Mutational analysis of an antibody Fv designed against a DUF3718 domain-containing protein

The target was a DUF3718 domain-containing protein from Gammaproteobacteria, with the sequence: MIKPIMGMMFLSATSVVNATEHDRMTRYCTAHADMTSTVFGLRKVEGVSLASFISQVEASGKNLNSNTRYFFTHAYNVPIKYSKKQVFDSAYELCFSSYDSLVAKK

The starting Fv, numbered sequentially along its heavy (H:) and light (L:) chains, was: VH: QVQLVQSGAEVKKPGSSVKVSCKASGGSFNKEILSWVRQAPGQGLEWMGGIIVIIDITNYAQKFQGRVTITADESTSTAYMELSSLRSEDTAVYYCARDALYYSSDTYRSTLALDIWGQGTTVTVSS VL: QSALTQPASVSASPGQSITISCTGTSSDVGRARSVSWYQQHPGKAPKLLIFDVSKRPSGVSHRFSGSKSGNTASLTISGLQAEDEADYYCASLGGKLILVFGTGTKVTVL

The predicted pose of the binder on its target:
């Protein structure tokens, strides 16, 4: 009597739960990597400091949370000669490796 | 290709408000930087303001500060420009345009330019 | 912010070259390295011709060229053709990502 289906169904159920959480991580980190690459591009347009850029944002009436400041800082710390893709990839890896810490904050 | 399609023409009374929409298709809306530019009859182009969608930051020309509000709705891929306290001199064609971010080939600077334009929305303010 | 100054009109015969100036101050054109140019035919939306002072987007004729010296940017149209009859606008990117257009130049092909 052969019962390989139970093992496959258990793995499938586990995969669905992991896939849902992995999907949330992927969406979150893609959004923040896209944000980081955009800020990096704007850093290269005006040539202003991180402090100046943040001041402009906050003068518009926005308060930046610590996670957003973290990724803005990354956009300003990567080498200026990084490609858009290199910035995206480095921010995505940073986000994935720090995900639990980033989403635990309130 | 990214395309920008704007809402239809409007006729408004002085003192009222107008809200013009700009729907983006063919791209990733959240990555866009958008500007609003108007042109009164027989007049030149006038930048009103813009929005960096991904960080939800708006900038306005000083002339329009306090009367203009620019917003974006990522769920519908649509940007909006609302101009309040309308006057007859606000009669114009209103354009939305994508402010494309060009990374320099030498990799030490970038530039912005309005590479894709909506078809324009005529707003007429008359009593 | 004041608009950038352009001549109101320029005209020339087919085949000739014209240059359209765009003059600002040291606080806009002179300080901003990014200057763009737009062509607008009657009843139509503007079209990007030149970005970053002198670069052409794909599909724009090599007859259009741009330059900048001091507080003045220039657009040159060589080999003028009937379809070049349009309005032309410069724009300069200032601080805080504020864009300023020029006053516009009507080009007439005689």
């Amino acid at each position: 009597m052969i019962k390989p289906i139970m093992g496959m169904m258990f793995l499938s159920a586990t995969s669905v739960v992991n896939a849902t959480e992995h999907d949330r991580m992927t969406r979150y980190c893609t959004a923040h990597a896209d944000m980081t690459s955009t800020v990096f591009g704007l850093r290269k347009v005006e040539g202003v400091s991180l402090a100046s850029f943040i001041s402009q944002v906050e003068a518009s009436g926005k308060n930046l949370n610590s996670n957003t400041r973290y990724f803005f800082t990354h956009a300003y710390n990567v080498p200026i000669k990084y490609s858009k893709k290199q910035v995206f990839d480095s921010a995505y890896e940073l986000c994935f490796s720090s995900y639990d810490s980033l989403v635990a904050k309130k | 290709q990214v395309q920008l399609v704007q809402s239809g023409a409007e006729v408004k009374k002085p003192g009222s408000s107008v809200k013009v929409s700009c729907k983006a298709s063919g791209g990733s809306f959240n990555k866009e930087i958008l500007s609003w530019v108007r042109q009164a009859p027989g007049q030149g182009l006038e930048w009103m303001g813009g929005i960096i969608v991904i960080i939800d930051i708006t900038n306005y020309a000083q002339k329009f500060q306090g009367r203009v509000t620019i917003t974006a709705d990522e769920s519908t891929s649509t940007a909006y420009m609302e101009l309040s306290s309308l006057r007859s001199e606000d009669t114009a064609v209103y354009y939305c345009a994508r402010d494309a971010l060009y990374y320099s080939s030498d990799t030490y600077r970038s530039t912005l330019a309005l590479d894709i334009w909506g078809q324009g929305t005529t707003v007429t303010v008359s009593s | 912010q004041s608009a950038l100054t352009q001549p109101a009109s320029v005209s020339a015969s087919p085949g000739q070259s014209i240059t359209i100036s765009c003059t600002g101050t040291s606080s806009d054109v002179g300080r901003a390295r990014s200057v763009s140019w737009y062509q607008q035919h009657p009843g139509k939306a503007p079209k990007l011709l030149i970005f970053d002072v002198s670069k052409r987007p794909s599909g724009v004729s090599h007859r259009f060229s741009g330059s900048k010296s001091g507080n003045t940017a220039s657009l040159t149209i060589s080999g003028l053709q009937a379809e070049d009859e349009a309005d032309y606008y410069c724009a300069s990117l200032g601080g805080k990502l504020i864009l300023v257009f020029g006053t516009g130049t009507k080009v007439t092909v005689l």

All structures and binding effects were predicted from computer models of the interface, and none was measured.

Trial 1 checked H:I33->L in silico, and it looked like a large downgrade from the starting design. In CDR-H1, H:I33 had only grazed L42 of the target (whose residues carry no prefix). The variant could not be docked with confidence. Leucine is as hydrophobic as isoleucine but branches farther from the backbone, so shape may have mattered, although so faint a contact did not explain the loss. The starting design remained the current lead.

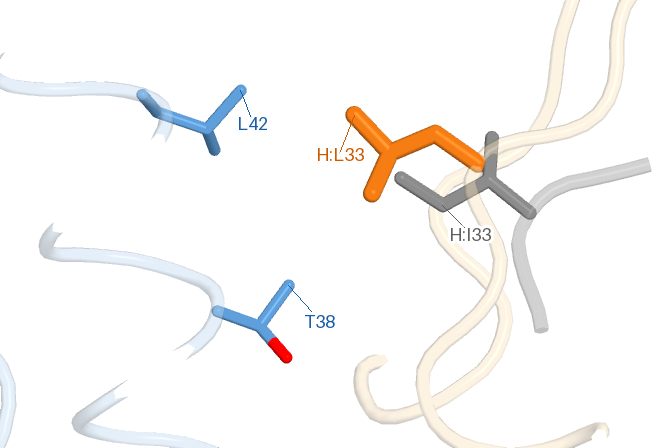
H:I33->L near target T38 and L42, with the old side chain in gray, the new one in orange and target residues in blue. Here and below, any dashes link polar atoms that lie close in one sampled model; the description keeps to bonds found in a majority of the models.

In trial 2, L:G95->L was predicted to be strongly affinity-lowering. This CDR-L3 glycine lay just within reach of E46, and the leucine variant had no reliable binding pose. Glycine fits tight spaces and unusual backbone angles, and either property could have been needed here. Glycine was retained.

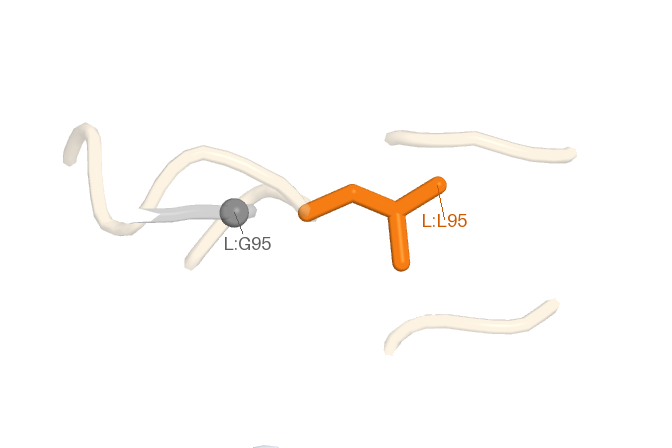
L:G95->L laid onto the earlier pose, with no target residue close enough to draw.

Trial 3 introduced H:T107->D/H:T111->S, and the edited binder was expected to bind more strongly. Both positions lay in CDR-H3. Neither threonine nor aspartate at H:107 touched the target consistently, and serine at H:111 brushed V45 just as threonine had. The contacts therefore did not account for the gain, and neither mutation could be credited alone. The double mutant became the current lead.

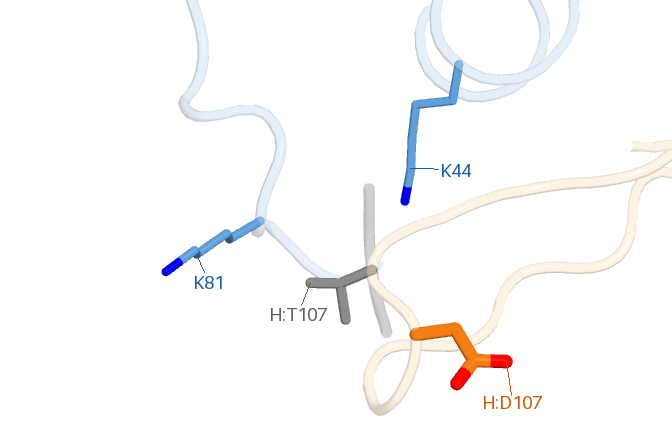
H:T107->D with target K44 and K81.

All told, the H:I57->M variant of trial 4 was predicted to bind far more strongly than the current lead. In CDR-H2, isoleucine had packed against V57, whereas methionine reached both V57 and Q56. Its longer, flexible side chain probably followed the surface of this target helix more closely. Elsewhere, L:R33 in CDR-L1 gained a hydrogen bond to the V45 backbone and packing against E46. The mutation was carried forward with the previous pair.

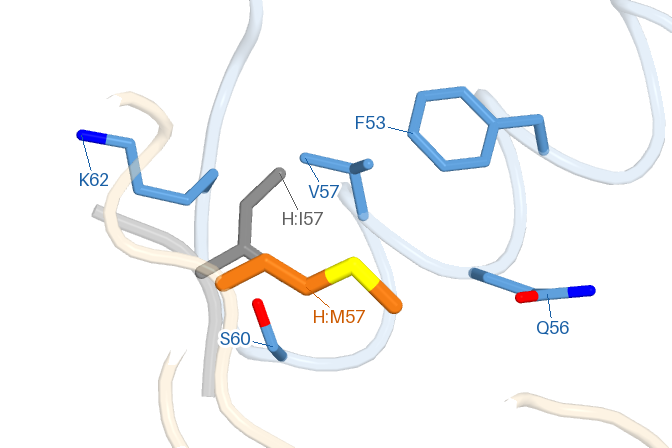
H:I57->M among target F53, Q56, V57, S60 and K62.

Trial 5 modeled H:Y108->K, which appeared to impair binding severely. The CDR-H3 tyrosine had made only glancing contact with K44, and no dependable complex emerged with lysine. A positive charge near K44 may have been repelled, or the aromatic ring may have supported the loop. The current lead was unchanged.

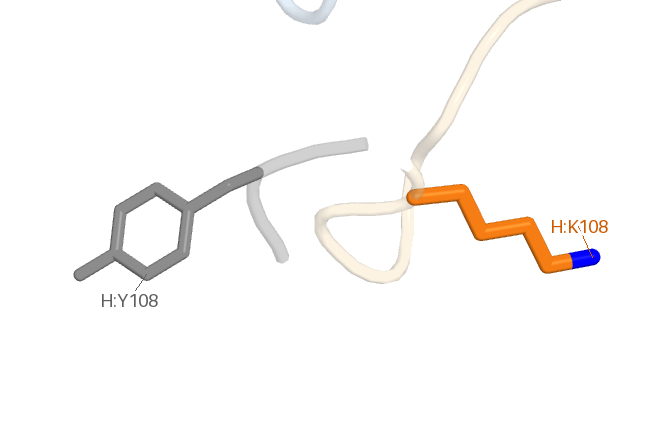
H:Y108->K superimposed on the earlier pose, with no target residue near enough to show.

In trial 6, the H:Y103->W variant looked like neither a better nor a worse binder than the current lead in the model. This CDR-H3 tyrosine had hydrogen-bonded to the S37 backbone and packed against S37, F40, G41 and K84. Tryptophan gave up S37 but kept the rest, suggesting that a broad aromatic face mattered more than the hydrogen bond. H:Y108 gained contact with K81, while H:L101 lost T38 and L:R33 lost its contacts with V45 and E46. With no net gain, tyrosine stayed.

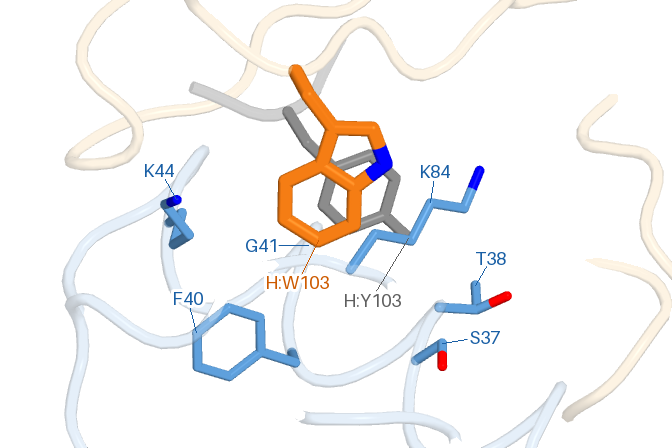
H:Y103->W with target S37, T38, F40, G41, K44 and K84.

When H:S110->V was checked in silico in trial 7, it looked like a major downgrade. The CDR-H3 serine had rested against K44, and their backbones had shared a hydrogen bond. With valine the pose shifted, leaving this position barely in contact with S90 and E93. H:L101 came away from T38 and G41, and L:R33 lost its bond to V45. Backbone pairing requires a close approach, which the branched side chain plausibly obstructed. The mutation was discarded.

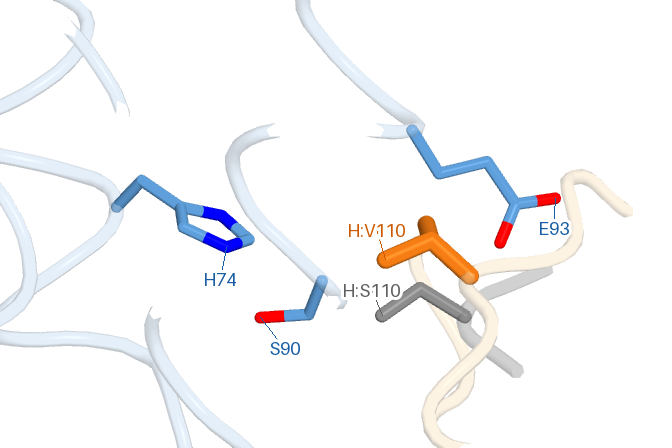
H:S110->V with target H74, S90 and E93, the old binder laid onto the new pose.

In trial 8, H:S110->Y was predicted to lower affinity sharply. In place of the serine's close pairing with K44, the model offered no trustworthy pose. Tyrosine retains a hydroxyl but is much larger, so the two substitutions together suggested that this position needed a small residue. Serine was kept.

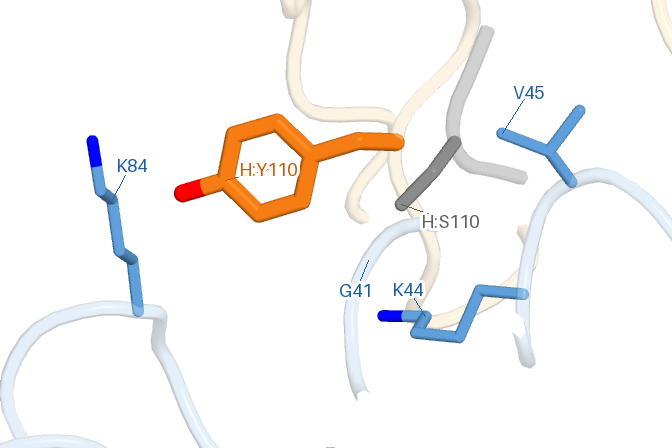
H:S110->Y laid onto the earlier pose, with target G41, K44, V45 and K84.

With H:T58->N, in trial 9, the binder was expected to bind much less strongly. The CDR-H2 threonine had only skimmed S60, yet the asparagine variant could not be placed confidently on the target. That marginal contact did not explain the result, though the larger amide may have disturbed the loop beside H:M57. The current lead stood.

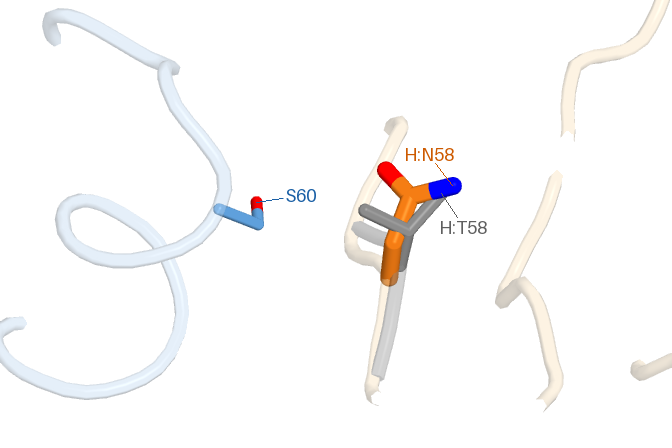
H:T58->N superimposed on the earlier pose, next to target S60.

Overall, the H:M57->I/H:D106->S variant of trial 10 was predicted to bind far more weakly. Restoring isoleucine kept the packing on V57 but gave up Q56, while H:106 in CDR-H3 had no stable target contact as either residue. H:Y108 gained K81 and H:S110 bonded to the G41 backbone, but H:L101 lost T38 and L:R33 lost its contacts with V45 and E46. The outcome agreed with the preference for methionine in trial 4, although the share due to H:D106->S remained unknown. Neither mutation was adopted.

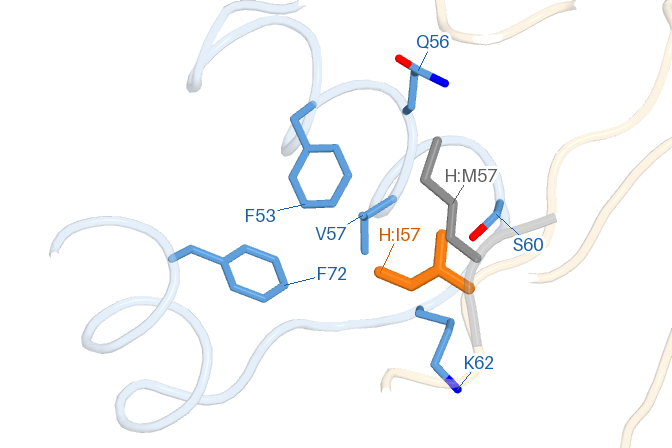
H:M57->I among target F53, Q56, V57, S60, K62 and F72.

Trial 11 modeled L:L97->T, and it appeared to weaken binding greatly. In the current lead, this CDR-L3 leucine packed against E46, whereas threonine made no lasting contact. The pose moved, breaking the salt bridge between H:K31 and D34 and separating H:L101 from T38 and L:R33 from E46. The shorter, more polar side chain probably could not brace this part of the interface. Leucine was retained.

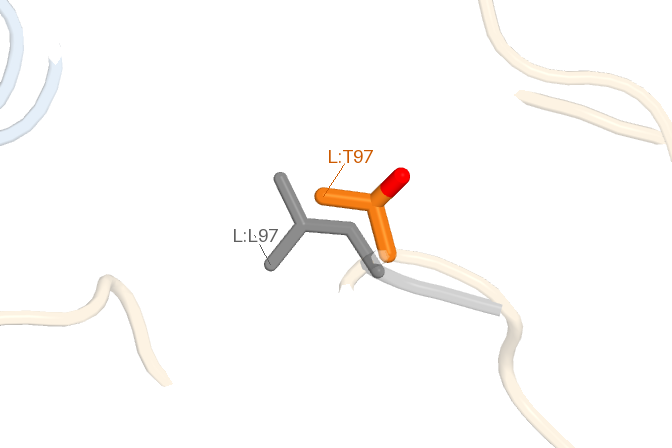
L:L97->T with the old binder laid onto the new pose and no target residue within drawing range.

In trial 12, the H:I52->K variant looked, by prediction, like a much worse binder than the current lead. H:I52 in CDR-H2 had packed against L42, and lysine yielded no convincing complex. Burying a charge against a hydrophobic side chain is costly, which was the likely cause. The mutation was not kept.

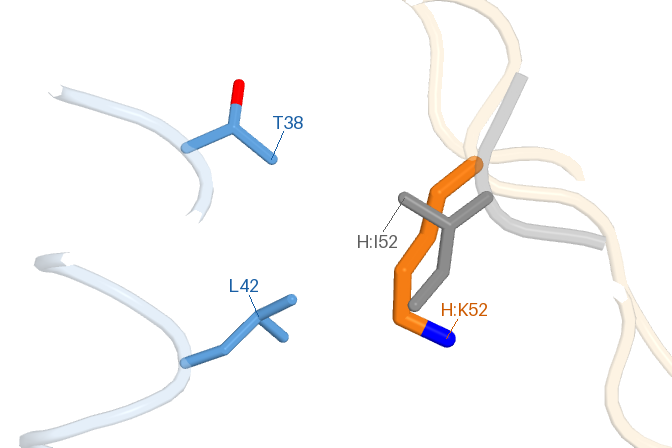
H:I52->K beside target T38 and L42.

Trial 13 checked H:Y103->N/H:L112->D in silico, and the pair looked like a steep downgrade. H:Y103 had covered S37, F40, G41 and K84, and H:L112, also in CDR-H3, had packed against V45. Neither replacement held a steady contact. H:Y108 picked up S37, but H:L101 lost T38 and L:R33 lost E46. Both mutations exchanged a sizable packing surface for a short polar or charged group, so either or both could have been responsible. The current lead was unchanged.

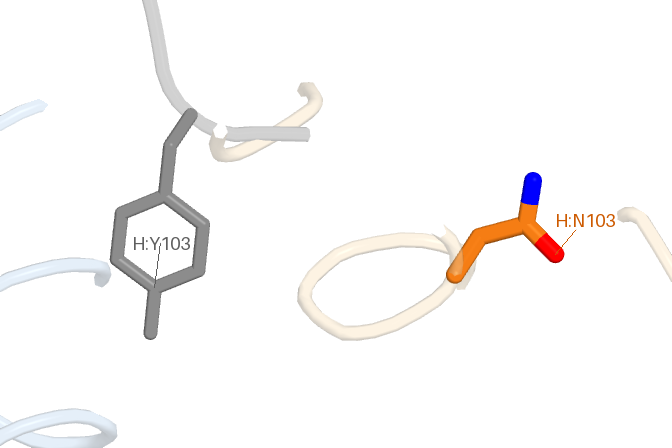
H:Y103->N with the old binder superimposed on the new pose and no target residue close enough to show.

In trial 14, L:L97->A was predicted to be strongly affinity-lowering. Alanine did not preserve the leucine's packing against E46. H:Y108 gained K81, while H:L101 lost T38 and L:R33 lost its contacts with V45 and E46. Because alanine is nonpolar, the threonine result could not be blamed on polarity alone, and insufficient reach was the simpler explanation for both. Leucine again stayed.

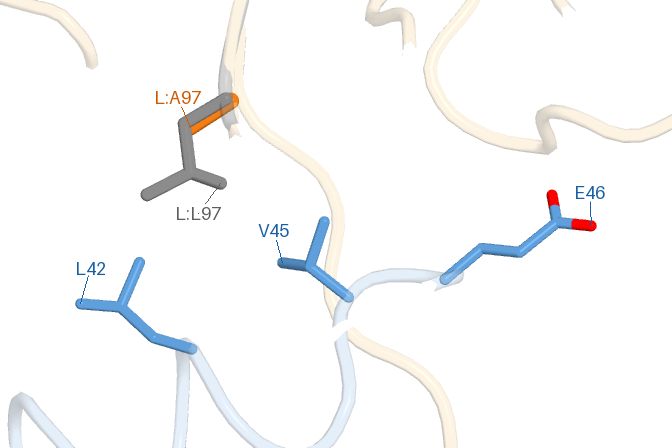
L:L97->A with target L42, V45 and E46.

Edited by H:T58->A in trial 15, the binder was expected to bind about as strongly as the current lead. Alanine brushed S60 much as threonine had. H:Y102 gained a hydrogen bond to K84, and L:R33 lost its contacts with V45 and E46. The threonine hydroxyl thus seemed dispensable, and the asparagine result more likely reflected a poor fit of the amide. The mutation was not carried forward.

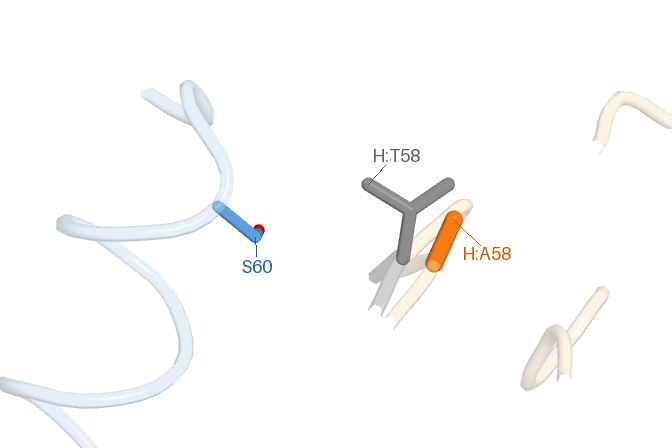
H:T58->A next to target S60.

The best design overall was that of trial 4, carrying H:I57->M/H:T107->D/H:T111->S. It had a confidently modeled interface and was predicted to bind far more strongly than the starting Fv. Its sequence was: VH: QVQLVQSGAEVKKPGSSVKVSCKASGGSFNKEILSWVRQAPGQGLEWMGGIIVIIDMTNYAQKFQGRVTITADESTSTAYMELSSLRSEDTAVYYCARDALYYSSDDYRSSLALDIWGQGTTVTVSS VL: QSALTQPASVSASPGQSITISCTGTSSDVGRARSVSWYQQHPGKAPKLLIFDVSKRPSGVSHRFSGSKSGNTASLTISGLQAEDEADYYCASLGGKLILVFGTGTKVTVL

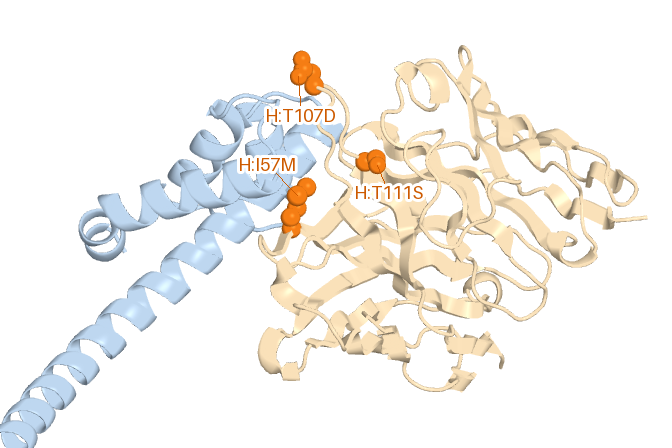
The whole final complex, with the target in pale blue, the binder in pale orange and the side chains that differ from the start as orange spheres.

The predictions favored a binder that covered the target's helices with hydrophobic CDR-H2 side chains: H:I52 on L42, H:I54 on D34, M35 and T38, H:I55 on M35 and F72, and especially a long, flexible methionine at H:57 on Q56 and V57. Salt bridges from H:K31 to D34 and from H:D56 to K62 accompanied this patch, although neither residue was varied.

In CDR-H3, they favored an aromatic ring at H:103 over F40, G41 and K84, and a small residue at H:110 whose backbone could pair with K44. H:L101 packed on T38 and G41, H:L112 packed on V45, and the H:S104 backbone bonded to K44. H:D107 and H:S111 were favored as a pair, for reasons the contacts did not reveal. On the light chain, L:97 appeared to need the reach of leucine toward E46. The nearby L:R33 contacts with V45 and E46 seemed less essential, since two variants lost them at no predicted cost.

The changes to avoid, according to the models, were lysine at H:52 or H:108, bulk at H:110 or L:95, a shorter side chain at L:97, and short polar residues at H:103 and H:112 together. Even leucine at H:33 and asparagine at H:58 were strongly disfavored, so a position that hardly touched this target was not necessarily free to vary.